Designing a nanobody against YwnH, change by change

The target is the bacterial phosphinothricin acetyltransferase YwnH: MSSVVSIRHANRDELAAIVDIYNQSIPKRMATADVEPVSVSSRQAWFDSHHERRPLWVAVKENRVLGWCSLRDFYGRPAYDITAEVAVYIDRDWHGFGVAQYLLRHAINKAPSLGIQTLVAFVFAHNLPSIGLFQKNQFQVWGELPQLARLDKRYVDLTILGLPLNEHRANI

The starting nanobody, numbered sequentially along its chain: DVQLVESGGGLVQPGGSLRLSCAASESISKFKLMAWYRQGPGEQRELVAVIFSSGSTAYADSVKGRFTISRDNAKNMVYLLMSNLRPEDTAVYYCNRDGGAPWGQGTQVTVSS

Co-folded model of the target and the binder:
Amino acid sequence: MSSVVSIRHANRDELAAIVDIYNQSIPKRMATADVEPVSVSSRQAWFDSHHERRPLWVAVKENRVLGWCSLRDFYGRPAYDITAEVAVYIDRDWHGFGVAQYLLRHAINKAPSLGIQTLVAFVFAHNLPSIGLFQKNQFQVWGELPQLARLDKRYVDLTILGLPLNEHRANI
Amino acid sequence: DVQLVESGGGLVQPGGSLRLSCAASESISKFKLMAWYRQGPGEQRELVAVIFSSGSTAYADSVKGRFTISRDNAKNMVYLLMSNLRPEDTAVYYCNRDGGAPWGQGTQVTVSS
Repeated sequence: MSSVVSIRHANRDELAAIVDIYNQSIPKRMATADVEPVSVSSRQAWFDSHHERRPLWVAVKENRVLGWCSLRDFYGRPAYDITAEVAVYIDRDWHGFGVAQYLLRHAINKAPSLGIQTLVAFVFAHNLPSIGLFQKNQFQVWGELPQLARLDKRYVDLTILGLPLNEHRANI
Repeated sequence: DVQLVESGGGLVQPGGSLRLSCAASESISKFKLMAWYRQGPGEQRELVAVIFSSGSTAYADSVKGRFTISRDNAKNMVYLLMSNLRPEDTAVYYCNRDGGAPWGQGTQVTVSS
């Protein structure tokens, strides 16, 4: 029956699961700049900022959220509206089962129809699992921003990974 | 089209050391990241170490503290110094710049008594 993983837009009643998955990543100091768990209530505005051209998808199996993928504005100025930031988070029990790959490929495939010509990801330089995931999907390292964050007592570099979604863009 | 040629693999006992080399056909100074991957028997290829153009490095948890990635831009070489090797480190090791094709033939590392 529906024992397969499927991807769909997130419903608001799934925000608690989305926040729980996000909070799972905080103790490792690998994926997020948040250093303490966030509340569901603090994420209502973030949830509401998603829309048809900046979706929030969930990967689900038997009504269980396994992971999520968010597309959001890069920088927020009109000239950048052809570029979106992608973030992917997976429930720890489902790491290694290809869920992140499935979500990221879904985002890559859908993004052109949303008016997006470039995807960018912001990944701490020491987060090899995320770097590996993005590189497997043809993202390239476009930049390294040195010591941009402080996690506990260490300064960490931020890597910018980029994927153009069409080749050979010509000026209009 | 950069060609990358891996060498330095071999048979080694547990606890031993090896130094892998990767020779590039083009200047590596222009690449923002160089990496070592490995693929064990029946496994997917996994990223084990990266070195950025800044000189910053990062490692997979399974090899942290035992492996050291380095590069020599003048010689167009990337190295992986592997120490305290374990049987689970047995794999074909590849160097790469972006995680995509083309891949070299790799160099076999076998850790067994």

All structures and binding effects here are computed rather than measured, so they may be mistaken.

The first trial, S56L/Y59L/G99T, is predicted to be severely damaging. In the starting design, S56 in the binder's CDR2 loop hydrogen bonds to the target's D157, while Y59 and the CDR3 residue G99 only graze the target's L128 and Q135, respectively. Leucine cannot make that bond, which may contribute, but the variant has no reliable modelled placement and the three changes cannot be judged separately.

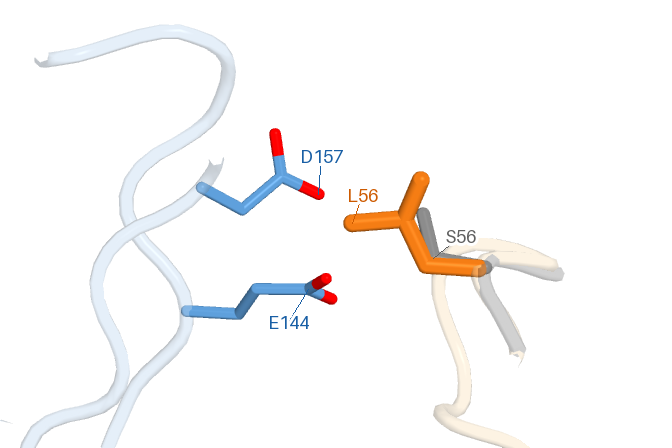
S56L overlaid on the earlier pose near target E144 and D157, with the old side chain gray, the new one orange and target residues blue. These views use one predicted model apiece and draw its polar contacts as dashes; the description keeps to bonds found in a majority of the models.

Next comes F52Y/A58T/Y59H, which is expected to reduce affinity sharply. The binder's F52 lies against the target's A125 and E144, and its A58 against the target's H126. Both replacements add bulk and a hydroxyl group where the fit may already be close, although no dependable complex emerges to confirm crowding. The starting sequence remains the working design.

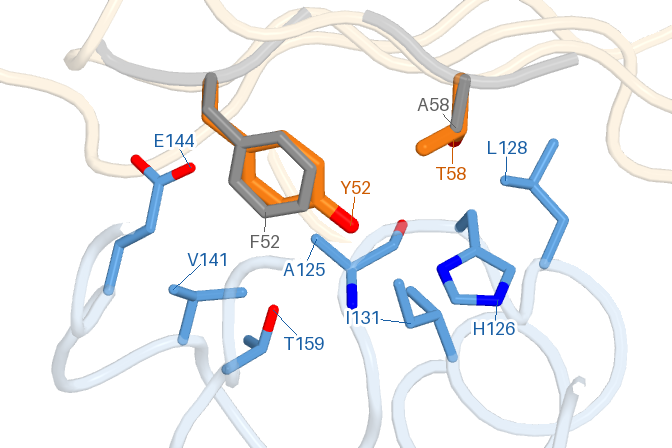
F52Y and A58T overlaid on the earlier pose, with target A125, H126 and E144.

V50I/S56Y/Y59V is expected to enhance affinity. With one more carbon, I50 keeps valine's contact with the target's L128 and also reaches I131 on the same helix. Y56 gives up serine's hydrogen bond and instead rests against the target's A125 and D157, while V59 stays as peripheral as the tyrosine it replaces. Broader packing plausibly outweighs both the lost bond and a lost contact between binder K32 and target G143, though no single change can take the credit. All three enter the working design.

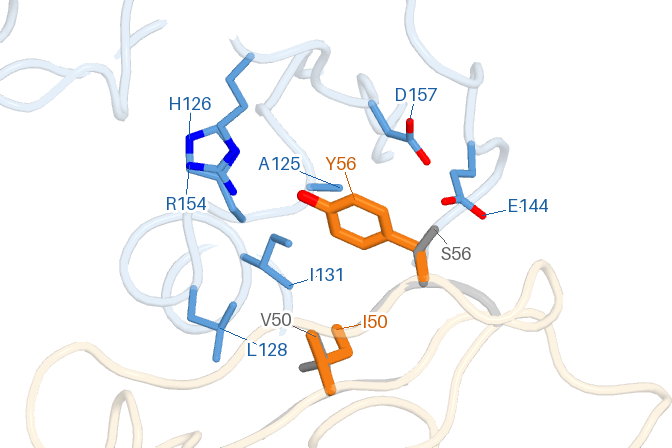
S56Y and V50I with target A125, L128, I131 and D157.

K32R, in CDR1, is predicted to be highly damaging. Lysine lies along the target's strand residues V141 and W142, and arginine keeps both contacts while adding a hydrogen bond to the W142 backbone. The contacts do not explain the result, a reminder that an extra hydrogen bond need not improve a design.

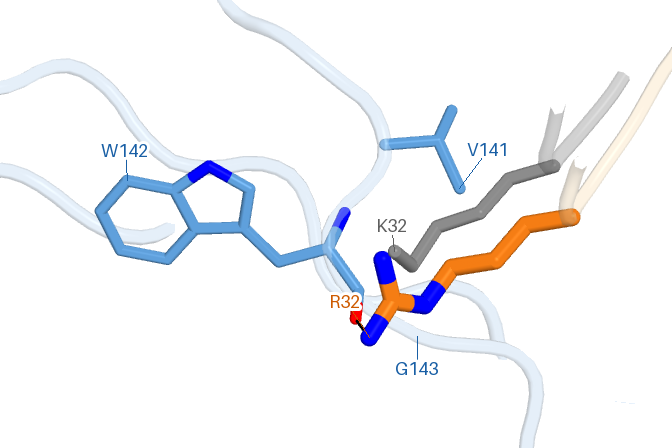
K32R beside target V141, W142 and G143.

With L33E, a large reduction in affinity is expected. The binder's L33 makes a hydrophobic contact with the target's V141, and the glutamate variant cannot be placed with confidence. A likely reason is that a carboxylate must shed water to sit against valine and gets no polar partner in return.

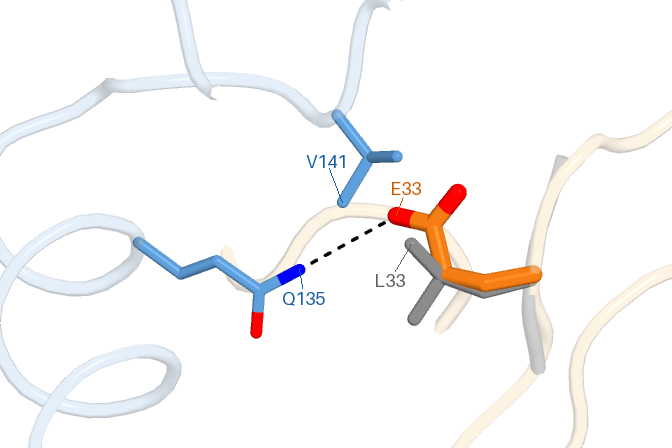
L33E with target Q135 and V141.

The K32V trial is also expected to reduce affinity greatly. Where lysine spans the target's V141 and W142, valine only brushes V141. Lysine's long carbon chain is a useful packing surface, and a short, branched side chain seems unable to cover the same stretch of strand.

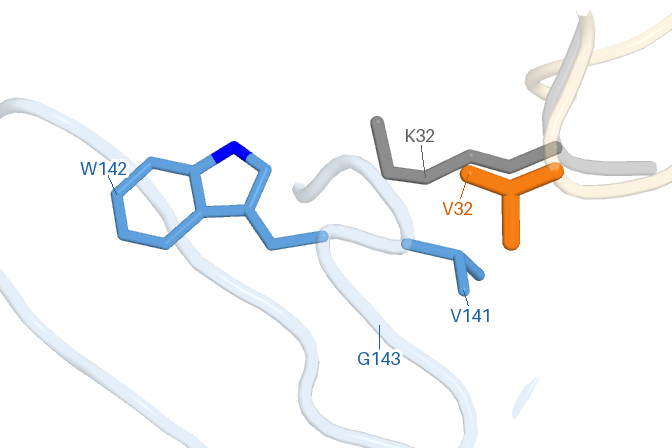
K32V beside target V141, W142 and G143.

L33N/F52Y/A58Q is predicted to do severe damage. In the working design, L33 meets target V141, F52 meets target A125, E144 and T159, and A58 meets target H126. All three binder positions become more polar, which may suit these packing contacts poorly, but the variant's placement is too uncertain to show what gives way.

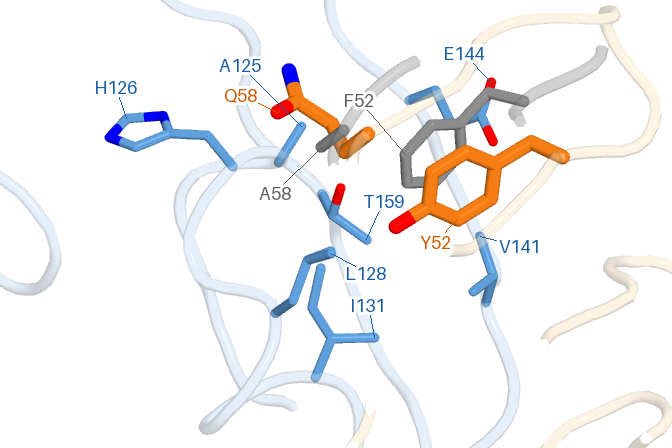
F52Y and A58Q with target A125, H126, E144 and T159.

For K32L/I50V/Y56R, the prediction is a steep reduction in affinity. L32 still contacts the target's V141 and W142, but V50 loses the target's I131. R56 forms a salt bridge with target D157 while giving up target A125, and the binder's F52 slips away from target T159. The new charge pair evidently does not rescue this combination, and the working design stays as it is.

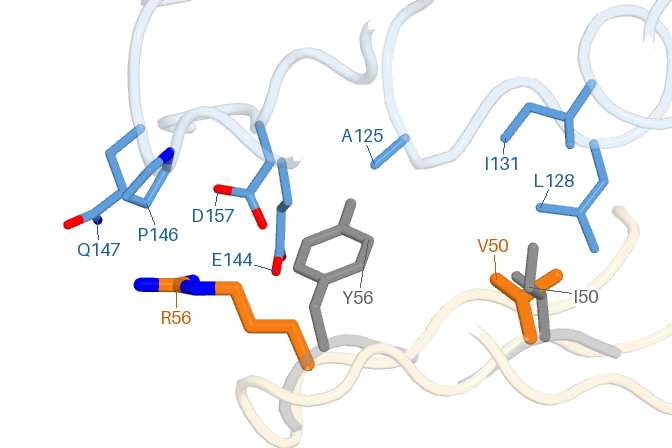
Y56R and I50V with target A125, L128, I131 and D157.

L33I is predicted to be advantageous. Isoleucine contacts the target's V141 just as leucine does, and the only other difference is that binder F52 loses its contact with target T159, so the contacts offer no clear explanation. Perhaps branching closer to the backbone fits this spot better while keeping it hydrophobic. I33 joins the working design.

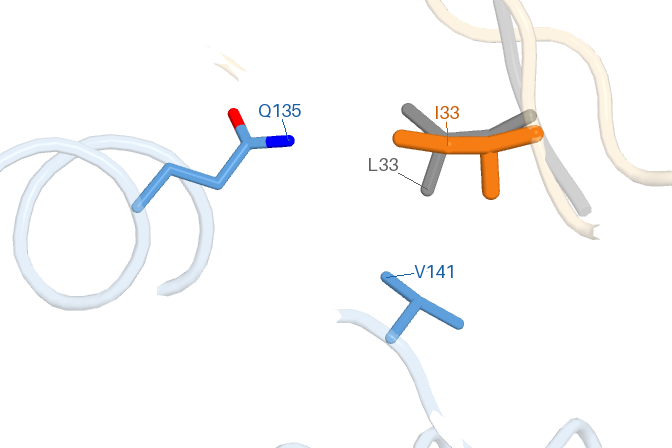
L33I with target Q135 and V141.

On its own, Y56R is predicted to be tolerated, leaving affinity about unchanged. Arginine loses tyrosine's contact with target A125, but reaches the target's E144 and P146 and forms a salt bridge with D157. Elsewhere, binder Q44 gains a hydrogen bond to target K136. A positive charge in this acidic corner looks like an even trade for the ring, which suggests that K32L, I50V or both were the trouble in the earlier combination. The working design keeps Y56.

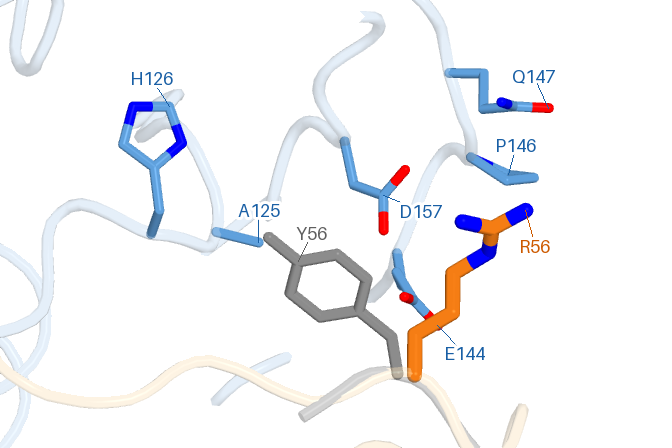
Y56R with target A125, E144, P146 and D157.

A58I is expected to reduce affinity drastically. Alanine's single methyl group sits against H126 in a target loop, and with isoleucine there is no trustworthy bound arrangement. The simplest inference is that the two proteins come too close here to admit a larger side chain.

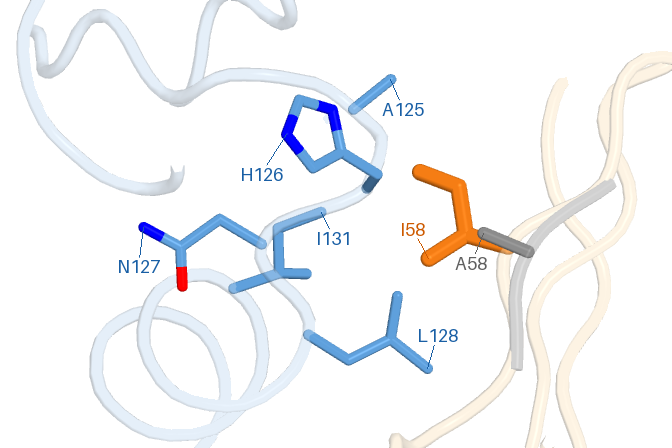
A58I overlaid on the earlier pose, with target A125, H126, N127 and L128.

At the same position, A58Q is predicted to be very damaging too. Glutamine is flexible and polar, yet putting it opposite the target's H126 also leaves the complex uncertain. Since a hydrophobic and a polar replacement fare alike, size is the likelier problem. It may also have hurt the earlier combinations containing A58T or A58Q.

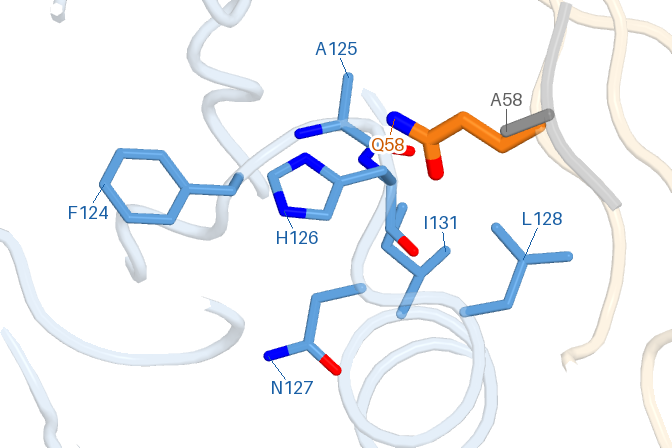
A58Q overlaid on the earlier pose, with target F124, A125, H126 and N127.

S54N, in CDR2, is expected to reduce affinity by a wide margin. Serine hydrogen bonds to the target's E144, and so does asparagine, so the contacts leave the loss unexplained. One possibility is that the longer amide makes the bond with less comfortable geometry.

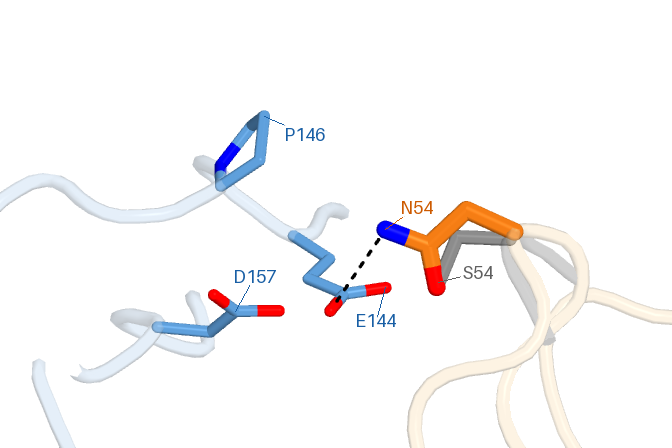
S54N with target E144, P146 and D157.

The next trial, Y56K/D98Y/G99I, is predicted to be severely damaging. It removes the ring that lies against target A125 and D157 and enlarges two CDR3 residues: D98, which skims the target's Q135, F139 and Q140, and G99, which skims Q135. No convincing complex results. Because a positive arginine is tolerated at position 56, suspicion leans toward CDR3, but the changes are not isolated.

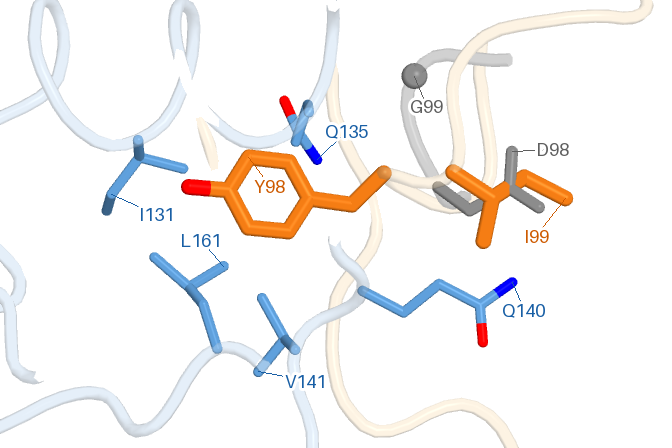
D98Y and G99I overlaid on the earlier pose, with target Q135, Q140 and V141.

K32I/I33L/S54N brings a large predicted reduction in affinity. It alters both CDR1 contacts with target V141, along with the hydrogen bond partner of target E144, and the new contacts cannot be read reliably. The result fits earlier trials: S54N is unfavorable alone, I33L undoes a gain, and isoleucine at position 32 is branched like valine.

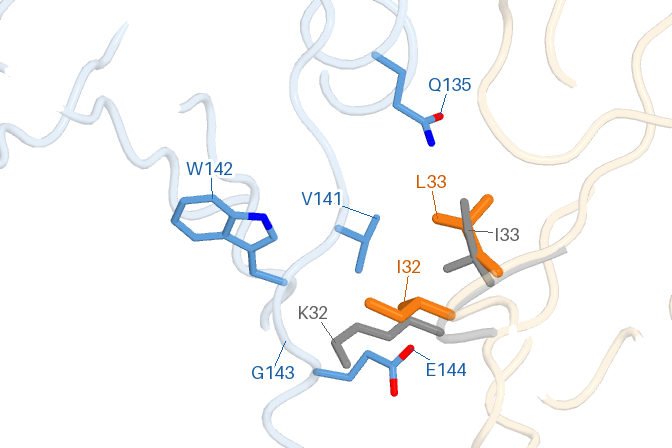
K32I and I33L with target V141, W142 and G143.

G99K is predicted to be strongly damaging. Glycine hardly meets the target's Q135, whereas lysine settles against target Q140. Binder Q44 also gains a hydrogen bond to target K136, and binder F52 regains target T159. These added contacts do not account for the loss. Glycine may allow a CDR3 backbone shape that other residues resist, which would also fit the combinations containing G99T and G99I.

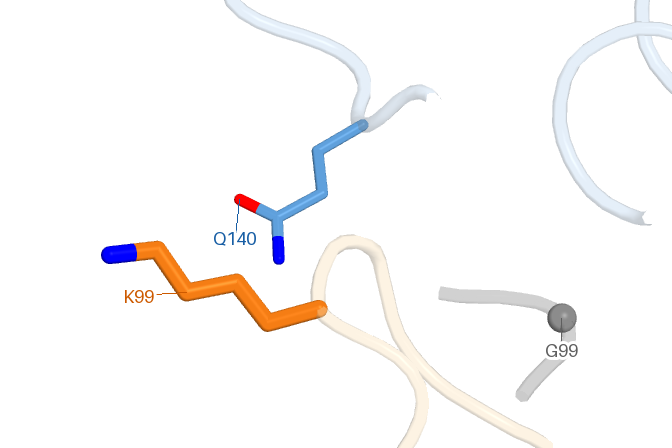
G99K beside target Q140, with the old binder overlaid on the new pose.

F52N/S54N/V59F is expected to reduce affinity heavily. It takes away the ring that covers target A125 and E144, repeats the asparagine at position 54, and adds bulk where the binder only grazes target L128. The variant's position on the target is unresolved. Losing the ring could well matter, but S54N might be enough by itself.

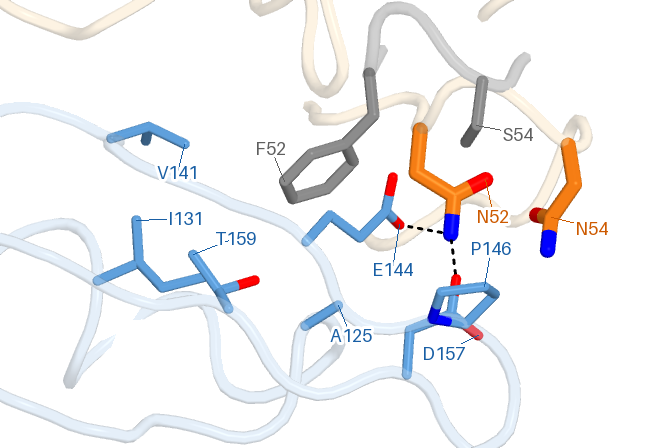
F52N and S54N with target A125, E144, D157 and T159.

Y56F is predicted to be highly damaging. Phenylalanine keeps the contact with the target's A125 but loses the one with D157. As the two side chains differ only by a hydroxyl, that polar tip appears to be what engages the aspartate. This fits the tolerance for arginine, which reaches D157 through a salt bridge, and Y56 stays.

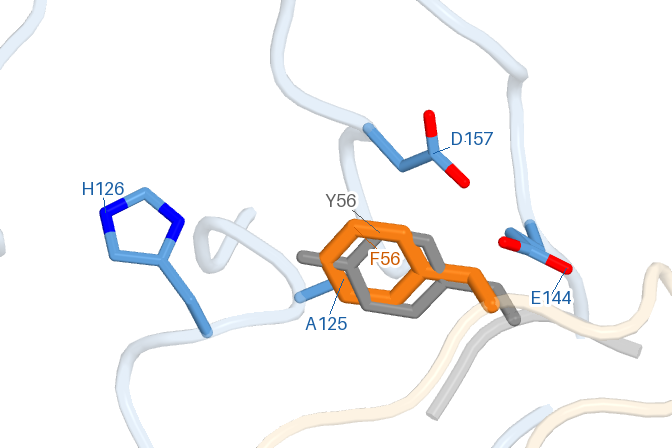
Y56F with target A125, H126, E144 and D157.

The best design overall carries L33I/V50I/S56Y/Y59V: DVQLVESGGGLVQPGGSLRLSCAASESISKFKIMAWYRQGPGEQRELVAIIFSSGYTAVADSVKGRFTISRDNAKNMVYLLMSNLRPEDTAVYYCNRDGGAPWGQGTQVTVSS

Together, these changes are expected to enhance affinity greatly over the starting nanobody, though confidence in the modelled interface is only moderate.

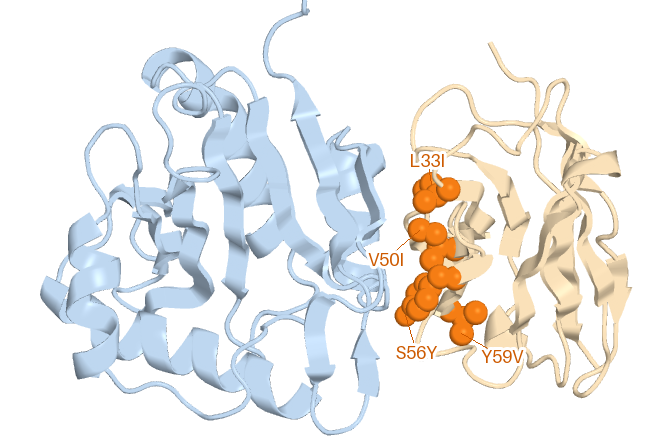
The whole final complex, with the target pale blue, the binder pale orange and the side chains that differ from the start as orange spheres.

The predictions favor a binder that covers the target's helix around L128 with hydrophobic side chains. In the final model, the binder's framework residue L47 contacts target L128, I131 and G132, and its Y37 hydrogen bonds to target Q135, though neither position is varied here. The binder's I50 also rests on L128, but its earlier contact with I131 is absent from that model. Along the target strand at V141 and W142, the preferred binder residues are lysine at 32 and a hydrophobic side chain at 33, with isoleucine ahead of leucine.

In CDR2, the predictions favor a small serine at 54 to bond with target E144, alanine at 58 against target H126, and a long side chain with a polar end at 56, tyrosine or arginine, to reach target D157. Phenylalanine at 52 covers target A125 and E144 and seems worth keeping, although it is only ever replaced alongside other changes. They argue against a negative charge at 33, arginine or valine at 32, asparagine at 54, a bare phenyl ring at 56, and added bulk at 58 or 99, even when the replacement appears to make new contacts.